# Shaping a minibinder against a HigA family antidote protein

Target sequence: MLILWIAIKKGNSFVRRIIKNPITPGEMLKEEFLIPLKLTQRHFANHIGVDTKTINRVVKGRTALTPELAVKFAAAFSMNAEFWLNLQHAVDLWKIHKSGKNLPKPLIKAS

Starting binder sequence: MTMEEKLVEIAKKMVKRNGKGPPFMEEQVKEAKKAAAEVLKEFLPGVPMSPEERDQVLQQILIEVFRILREVRKEVKKKKKKKKKQ

Predicted starting complex, target first:
């Protein structure tokens, strides 16, 4: 995902914008969808057929957005599931980057 | 003009047009999708992409549209709080 942006980039791009504190799927759902639609987490959970606790944990950032749930979010808002999956990927990659863990040496030279 | 500068310009227009509150969801999603397509066309013209690659790039740009909209709304709220304290 992020590599595609780098490979396509011409000049300044969003990829060079540091992936610091990326917006989570839960923050996106709550702030840009539920609140503007005046939907409670309970009503939304019921609409997509999941437990309200599941939505609450995702909104609070306690659990990752699963592919199944991403498909349901996308269906509910007439969007592509990749929108929601990419949000979670950015969170996961940022957490690894922030951890400072040493990465293995490549077995294949980059070019 | 960079892609990010263009997206900030678009986001500011969207926030101004829709007032200070969240827009109607249908209109915001539609406008954001349109903005992502316009940005792709303007900043990546002639770049060969499969339909799948193009769709993935569009979804990434769309995420940035919503992220920048969120930041613009935060800036507007901060300015209002400063005016009320004066």

The target is a bacterial addiction module antidote protein of the HigA family, or possibly one domain of it. The site has a hydrophobic centre, formed by target M28, F33, F83 and L87. Around it lie the target's acidic E31 and E32, its nonpolar P36 and L37, and a polar edge of S78, N80, E82 and N86. The 86-residue minibinder meets this surface mainly with its second and third helices.

All structures and outcomes here are computed predictions, scored at the interface, and none is measured. Each variant is compared with its parent, the best design so far. Mutations are always in the binder, as is any residue not labelled as the target's.

## The polar edge and the hydrophobic centre

D55H+F66M scores far below the starting design. In the parent, D55 hydrogen-bonds to target N80, while the ring of F66 rests against target M28, E32, F33 and F83. The variant cannot be placed reliably on the target, so its contacts cannot tell us which mutation matters.

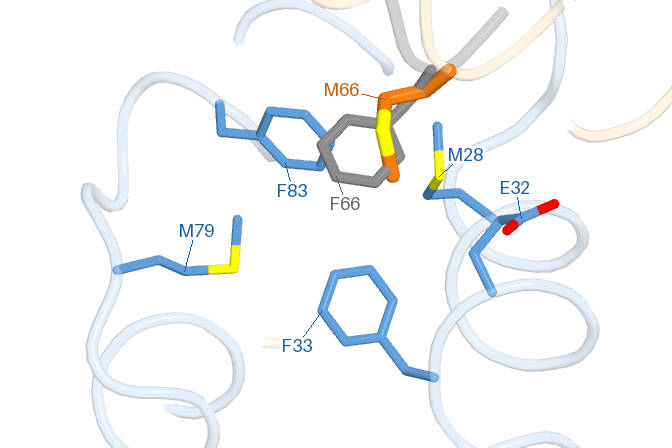
F66M beside target M28, E32, F33, M79 and F83, with the old side chain in gray, the new one in orange and target residues in blue. Throughout, dashed lines are the polar contacts of just the one model drawn; a bond that most other predictions lack is treated as absent in the text.

K33R+D55L is predicted to be very harmful. The parent's K33 hydrogen-bonds to the backbone of target S78, and arginine changes the shape of that donor. Leucine cannot replace the bond from D55 to target N80. Either could matter, but no dependable complex emerges.

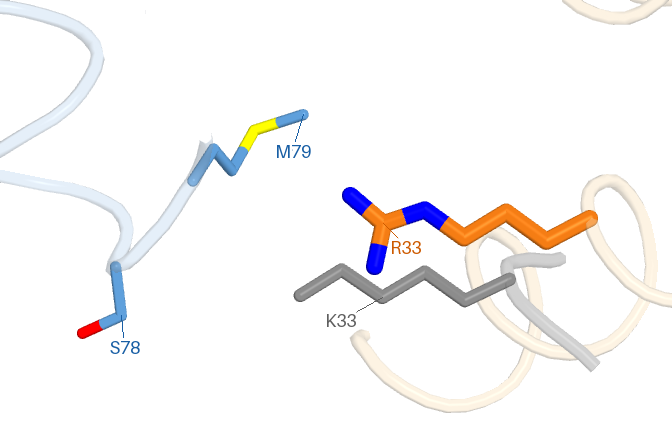
K33R next to target S78 and M79.

D55H alone scores above the starting design and becomes the parent. Where aspartate bonded to target N80, histidine lies against target N80 and E82 and hydrogen-bonds to the latter. M3 and E64 also gain contact with target L2. Removing a negative charge near a glutamate plausibly helps. This result also points to F66M as the damaging part of the first variant.

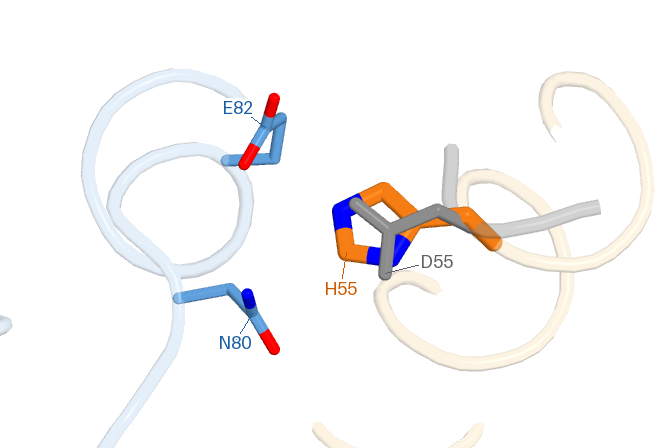
D55H with target N80 and E82.

H55S is predicted to be harmless, scoring about level with the parent, which keeps H55. Serine gives up the contacts with target E82 and hydrogen-bonds to target N80. The histidine ring therefore seems dispensable, and an uncharged polar group may be enough.

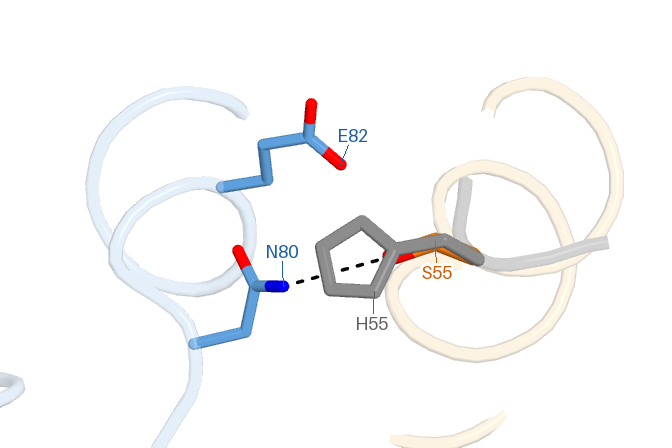
H55S with target N80 and E82.

## The target's acidic patch

R70Y scores below the parent. R70, on helix 3, lies against target I23, E31 and E32 and forms a salt bridge with target E31. Tyrosine keeps those neighbours and adds a backbone hydrogen bond with target E32, but the salt bridge goes, as does the contact between M3 and target L2. Packing apparently does not make up for the charge.

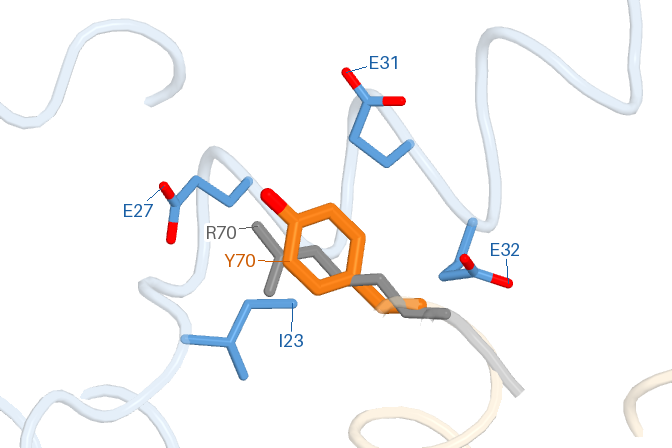
R70Y among target I23, E27, E31 and E32.

L69A+R70E is predicted to bind much worse. In the parent, L69 only grazes target E32, whereas R70 pairs with target E31. The variant has no reliable placement. Repulsion between the new glutamate and the acidic patch is a likely cause, although the shortened side chain at 69 may contribute.

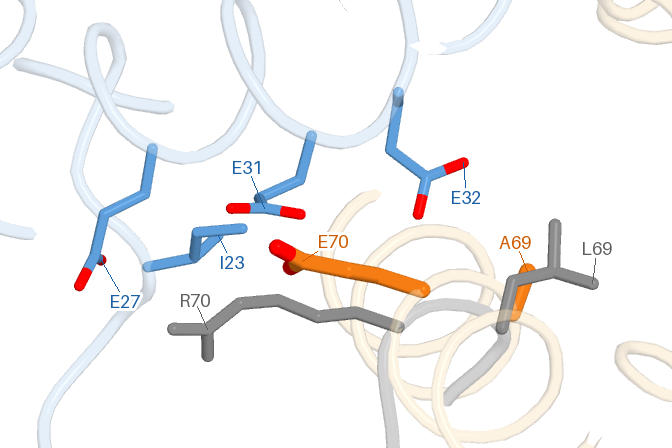
L69A+R70E near target I23, E27, E31 and E32.

R73Q falls far below the parent. R73, roughly one helical turn beyond R70, forms a salt bridge with target E32. Glutamine is polar but neutral, and this single mutation leaves the binding mode uncertain, suggesting that the charge pair helps anchor the helix.

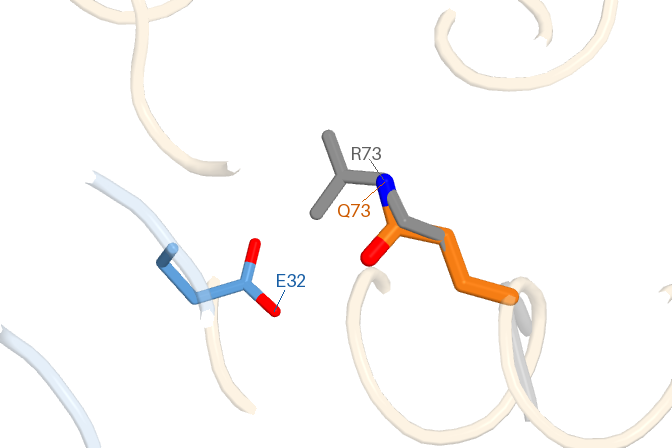
R73Q laid onto the parent's pose, beside target E32.

L7Q+R70E scores far below the parent. It makes L7, a helix 1 contact with target L2, polar, and reverses the charge facing target E31. No trustworthy complex results. Both variants with R70E fare badly, which fits repulsion, though neither isolates it.

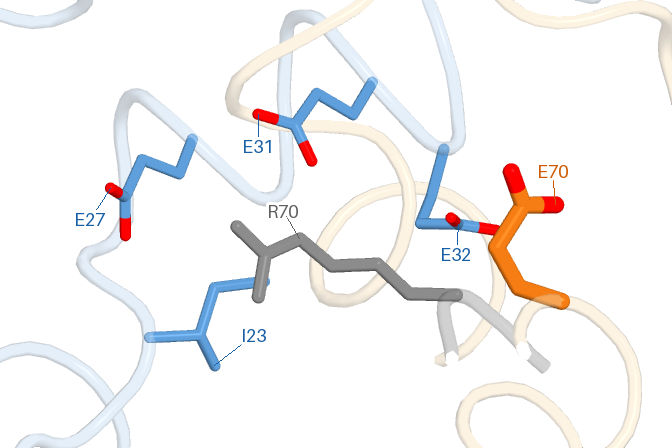
R70E laid onto the parent's pose, with target I23, E27, E31 and E32.

## Helix 3 against target I23 and the polar edge

P23A+R67I is predicted to be helpful, and both mutations are carried forward. Binder position 23, in helix 2, has no persistent target contact before or after. R67 only brushes target M28, whereas I67 settles against target I23, a natural hydrophobic pairing. The binder also shifts: K20 reaches target K38, G21 makes a backbone-to-backbone hydrogen bond with target P36, and P22 meets target L37, while M3 and E64 leave target L2. The gain could come from the new packing, from the backbone freedom left by removing a proline, or from both.

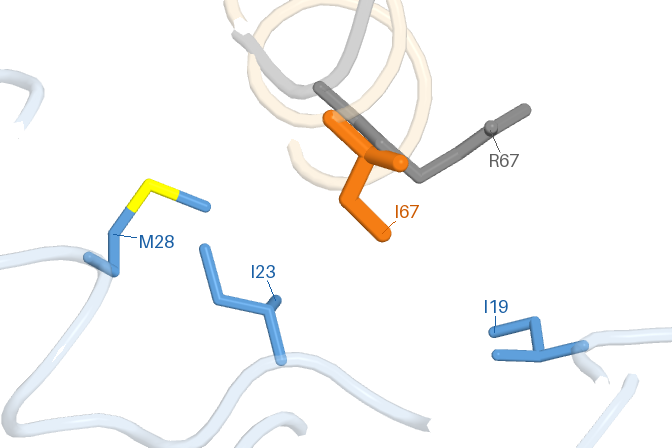
R67I with target I19, I23 and M28.

Q56F+Q59E scores far below the new parent. Q56 lightly touches target E82 and N86, and phenylalanine merely skims the latter. E59 retains glutamine's hydrogen bond to target N80 and its packing against target N80 and E82. The pose shifts, and R70 gains a salt bridge with target E27. These contacts do not explain the drop, though a negative charge beside target E82 may be costly.

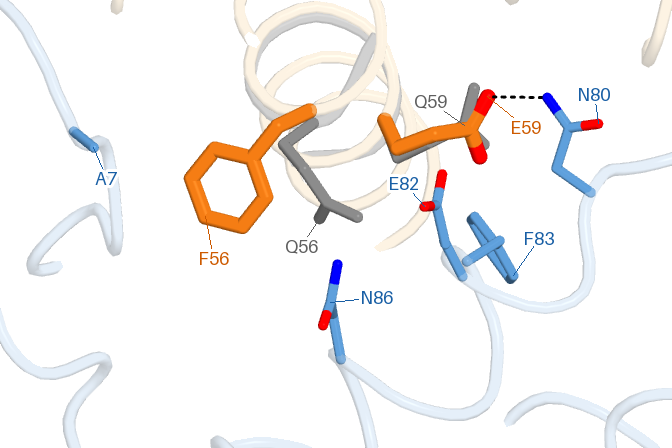
Q56F+Q59E near target N80, E82, F83 and N86.

Q59W+Q60V is predicted to be very harmful. The parent's Q59 bonds to target N80, and Q60 rests on target N86. Bulky tryptophan and nonpolar valine may suit this polar edge poorly, but without a dependable pose the cause stays open.

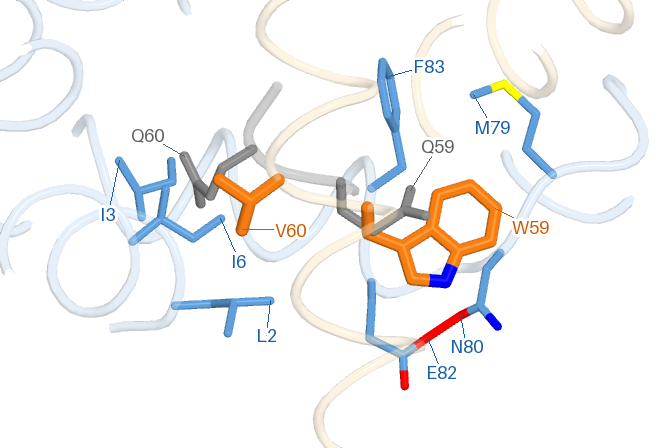
Q59W+Q60V amid target L2, I3, I6, N80, E82 and F83.

## Helix 2 and the contact with target N80

M25Q+H55N is predicted to bind better and becomes the parent. M25, in helix 2, lies against target F33, P36 and L37. Glutamine keeps the last two contacts and adds a hydrogen bond to the backbone of target E32, so it offers both packing and a polar tip. N55 trades histidine's contacts for a hydrogen bond to target N80. As the pose shifts, P22 replaces K20 against target K38, and the bonds from G21 to target P36 and from Q59 to target N80 disappear. Neither mutation can be credited alone.

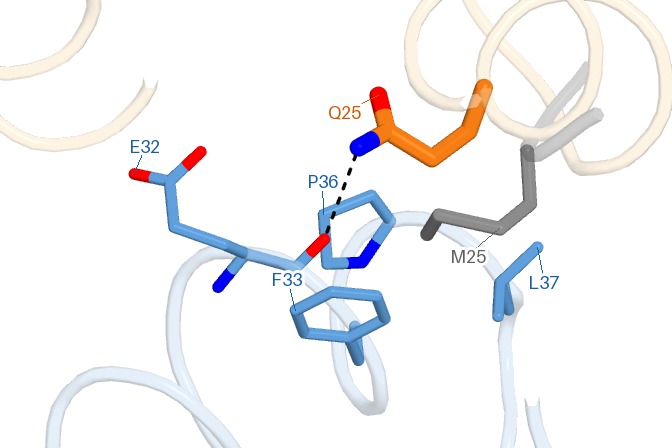
M25Q with target E32, F33, P36 and L37.

V29I+N55H scores below this parent. Valine and isoleucine at 29 both touch target F33, but H55 loses asparagine's bond to target N80 and finds no lasting partner. Histidine's earlier benefit may depend on the pose and on the residue it replaces, although the extra bulk at 29 could also be responsible.

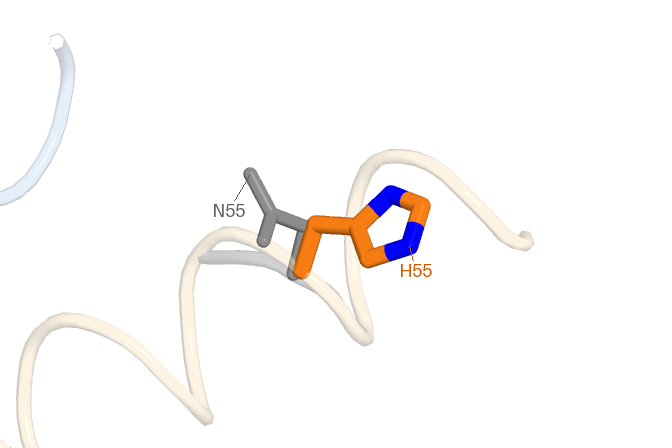
N55H with the parent laid onto the new pose, where no target residue is near enough to be drawn.

## The central stretch of helix 3

E64D+R70Y is predicted to bind much worse. E64 scarcely reaches target L4, while D64 contacts target L4 and W5 and bonds to the latter's backbone. Y70 lies against target E31 and E32, with a backbone hydrogen bond to the latter, but loses arginine's salt bridge and its contact with target I23. The shifted pose restores the G21 bond to target P36 and puts K20 back on target K38 in place of P22. The lost charge pair probably outweighs the new contacts, though E64D may add its own cost.

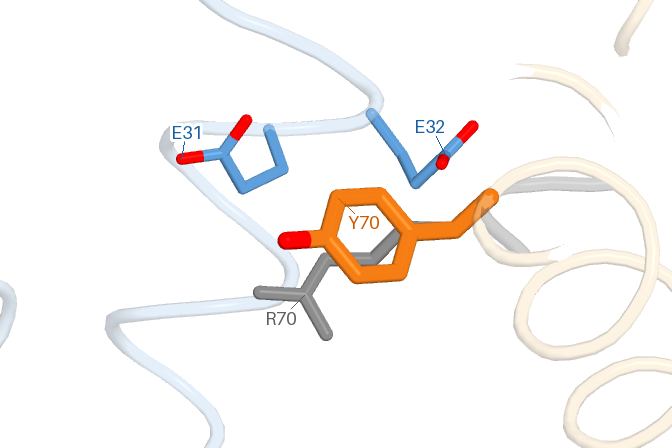
R70Y beside target E31 and E32, with the parent laid onto the new pose.

I61L+R70Y scores far below the parent. I61 has no consistent target contact, and R70 supplies the salt bridge to target E31. The variant cannot be positioned with confidence. R70Y is the likelier culprit given its result alone, but leucine could alter the binder's own packing.

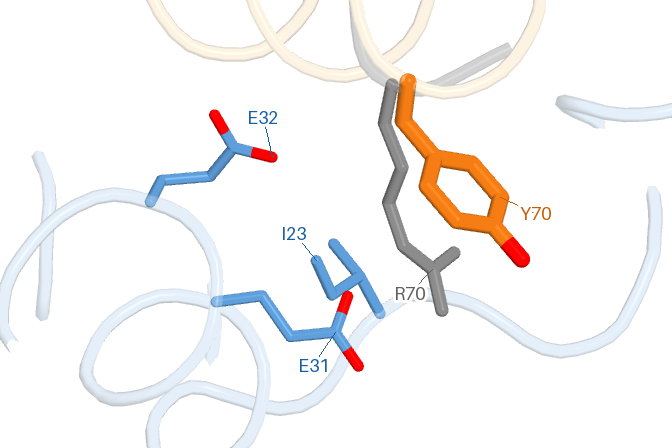
R70Y laid onto the parent's pose, near target I23, E31 and E32.

E64D+F66M is predicted to be strongly harmful. D64 packs against target L4, and M66 touches the same target residues as F66. In the shifted pose, E4 also meets target L4, and E53 meets target F14. The contacts alone do not account for the loss. Since both F66M variants fare badly, a rigid aromatic ring may fit against target F33 and F83 better than flexible methionine does.

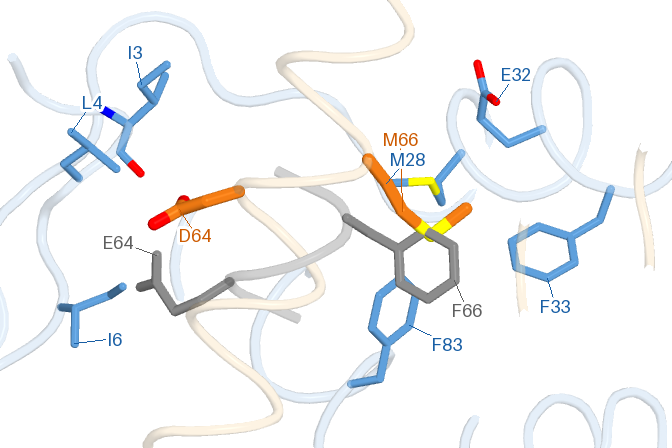
E64D+F66M with target L4, M28, E32, F33 and F83.

N55H+R70Y lands far below the parent. It replaces both the asparagine bonded to target N80 and the arginine paired with target E31, and yields no reliable complex. Disturbing widely spaced anchors on one helix may compound the damage.

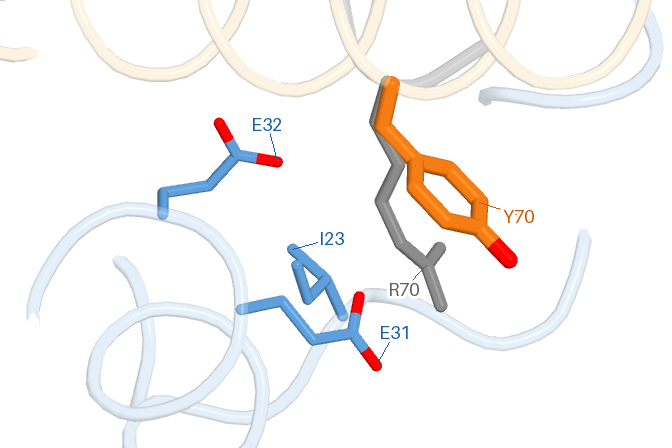
R70Y overlaid on the parent's pose, with target I23, E31 and E32.

I63T+E64D is predicted to bind far worse. Threonine keeps isoleucine's contacts with target F83, N86 and L87 and adds a hydrogen bond to the backbone of target F83. Position 64 moves from grazing target L4 to resting on target W5. The shift brings G21, L62 and I67 to target P36, M79 and L87, respectively. It also separates P22 from target K38 and breaks the bonds from N55 to target N80 and from Q56 to target N86. A smaller, polar residue may suit the hydrophobic centre poorly, but every variant with E64D also scores badly, so the effects cannot be separated.

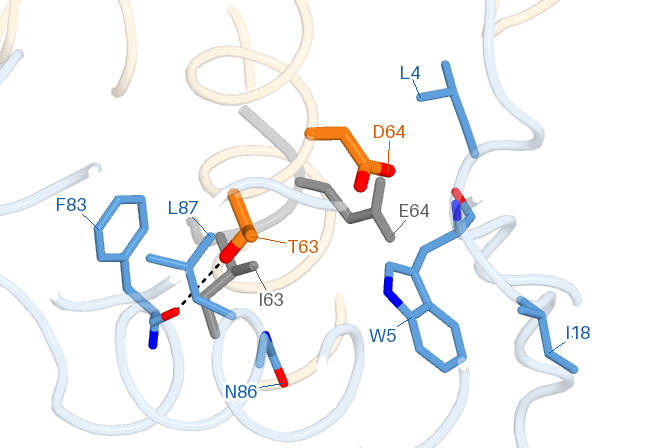
I63T+E64D with target L4, W5, F83, N86 and L87.

## The whole interface

The best design carries P23A+M25Q+D55N+R67I relative to the start. It scores far above the starting design, and its interface is predicted with confidence.

Final binder sequence: MTMEEKLVEIAKKMVKRNGKGPAFQEEQVKEAKKAAAEVLKEFLPGVPMSPEERNQVLQQILIEVFIILREVRKEVKKKKKKKKKQ

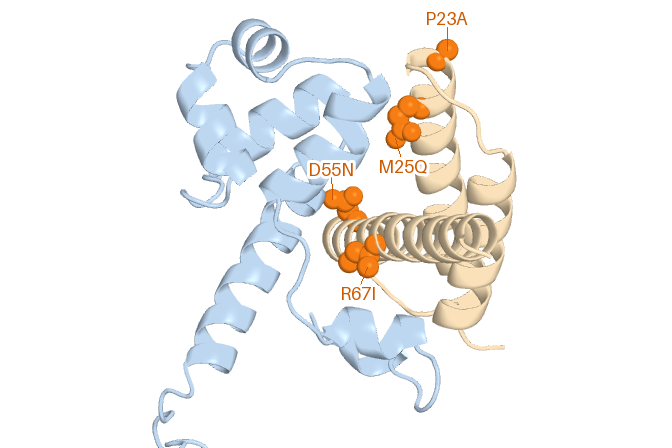
The final complex, with the target in pale blue, the binder in pale orange and the side chains that differ from the start as orange spheres.

The predictions favor a hydrophobic face on helix 3, with L62, I63 and F66 gathered around target F83 and I67 against target I23. An aromatic ring appears preferred at 66, and more tentatively a nonpolar side chain at 63. Beside this core, they favor arginines at 70 and 73, paired with target E31 and E32, a preference that single mutations support directly.

At the polar edge, the favored side chains are uncharged hydrogen bonders: asparagine, serine or, depending on the pose, histidine at 55, with glutamines retained at 56, 59 and 60. On helix 2, P22, Q25 and V29 cover target F33, P36, L37 and K38, while Q25 and K33 bond to the target's backbone.

The predictions disfavor removing either arginine's charge. On the weaker evidence of paired mutations, they also disfavor glutamate at 59 or 70, large aromatics at 56 or 59, threonine at 63, aspartate at 64 and methionine at 66. Extra contacts at the margins do not rescue the variants that alter I63, F66 or R70.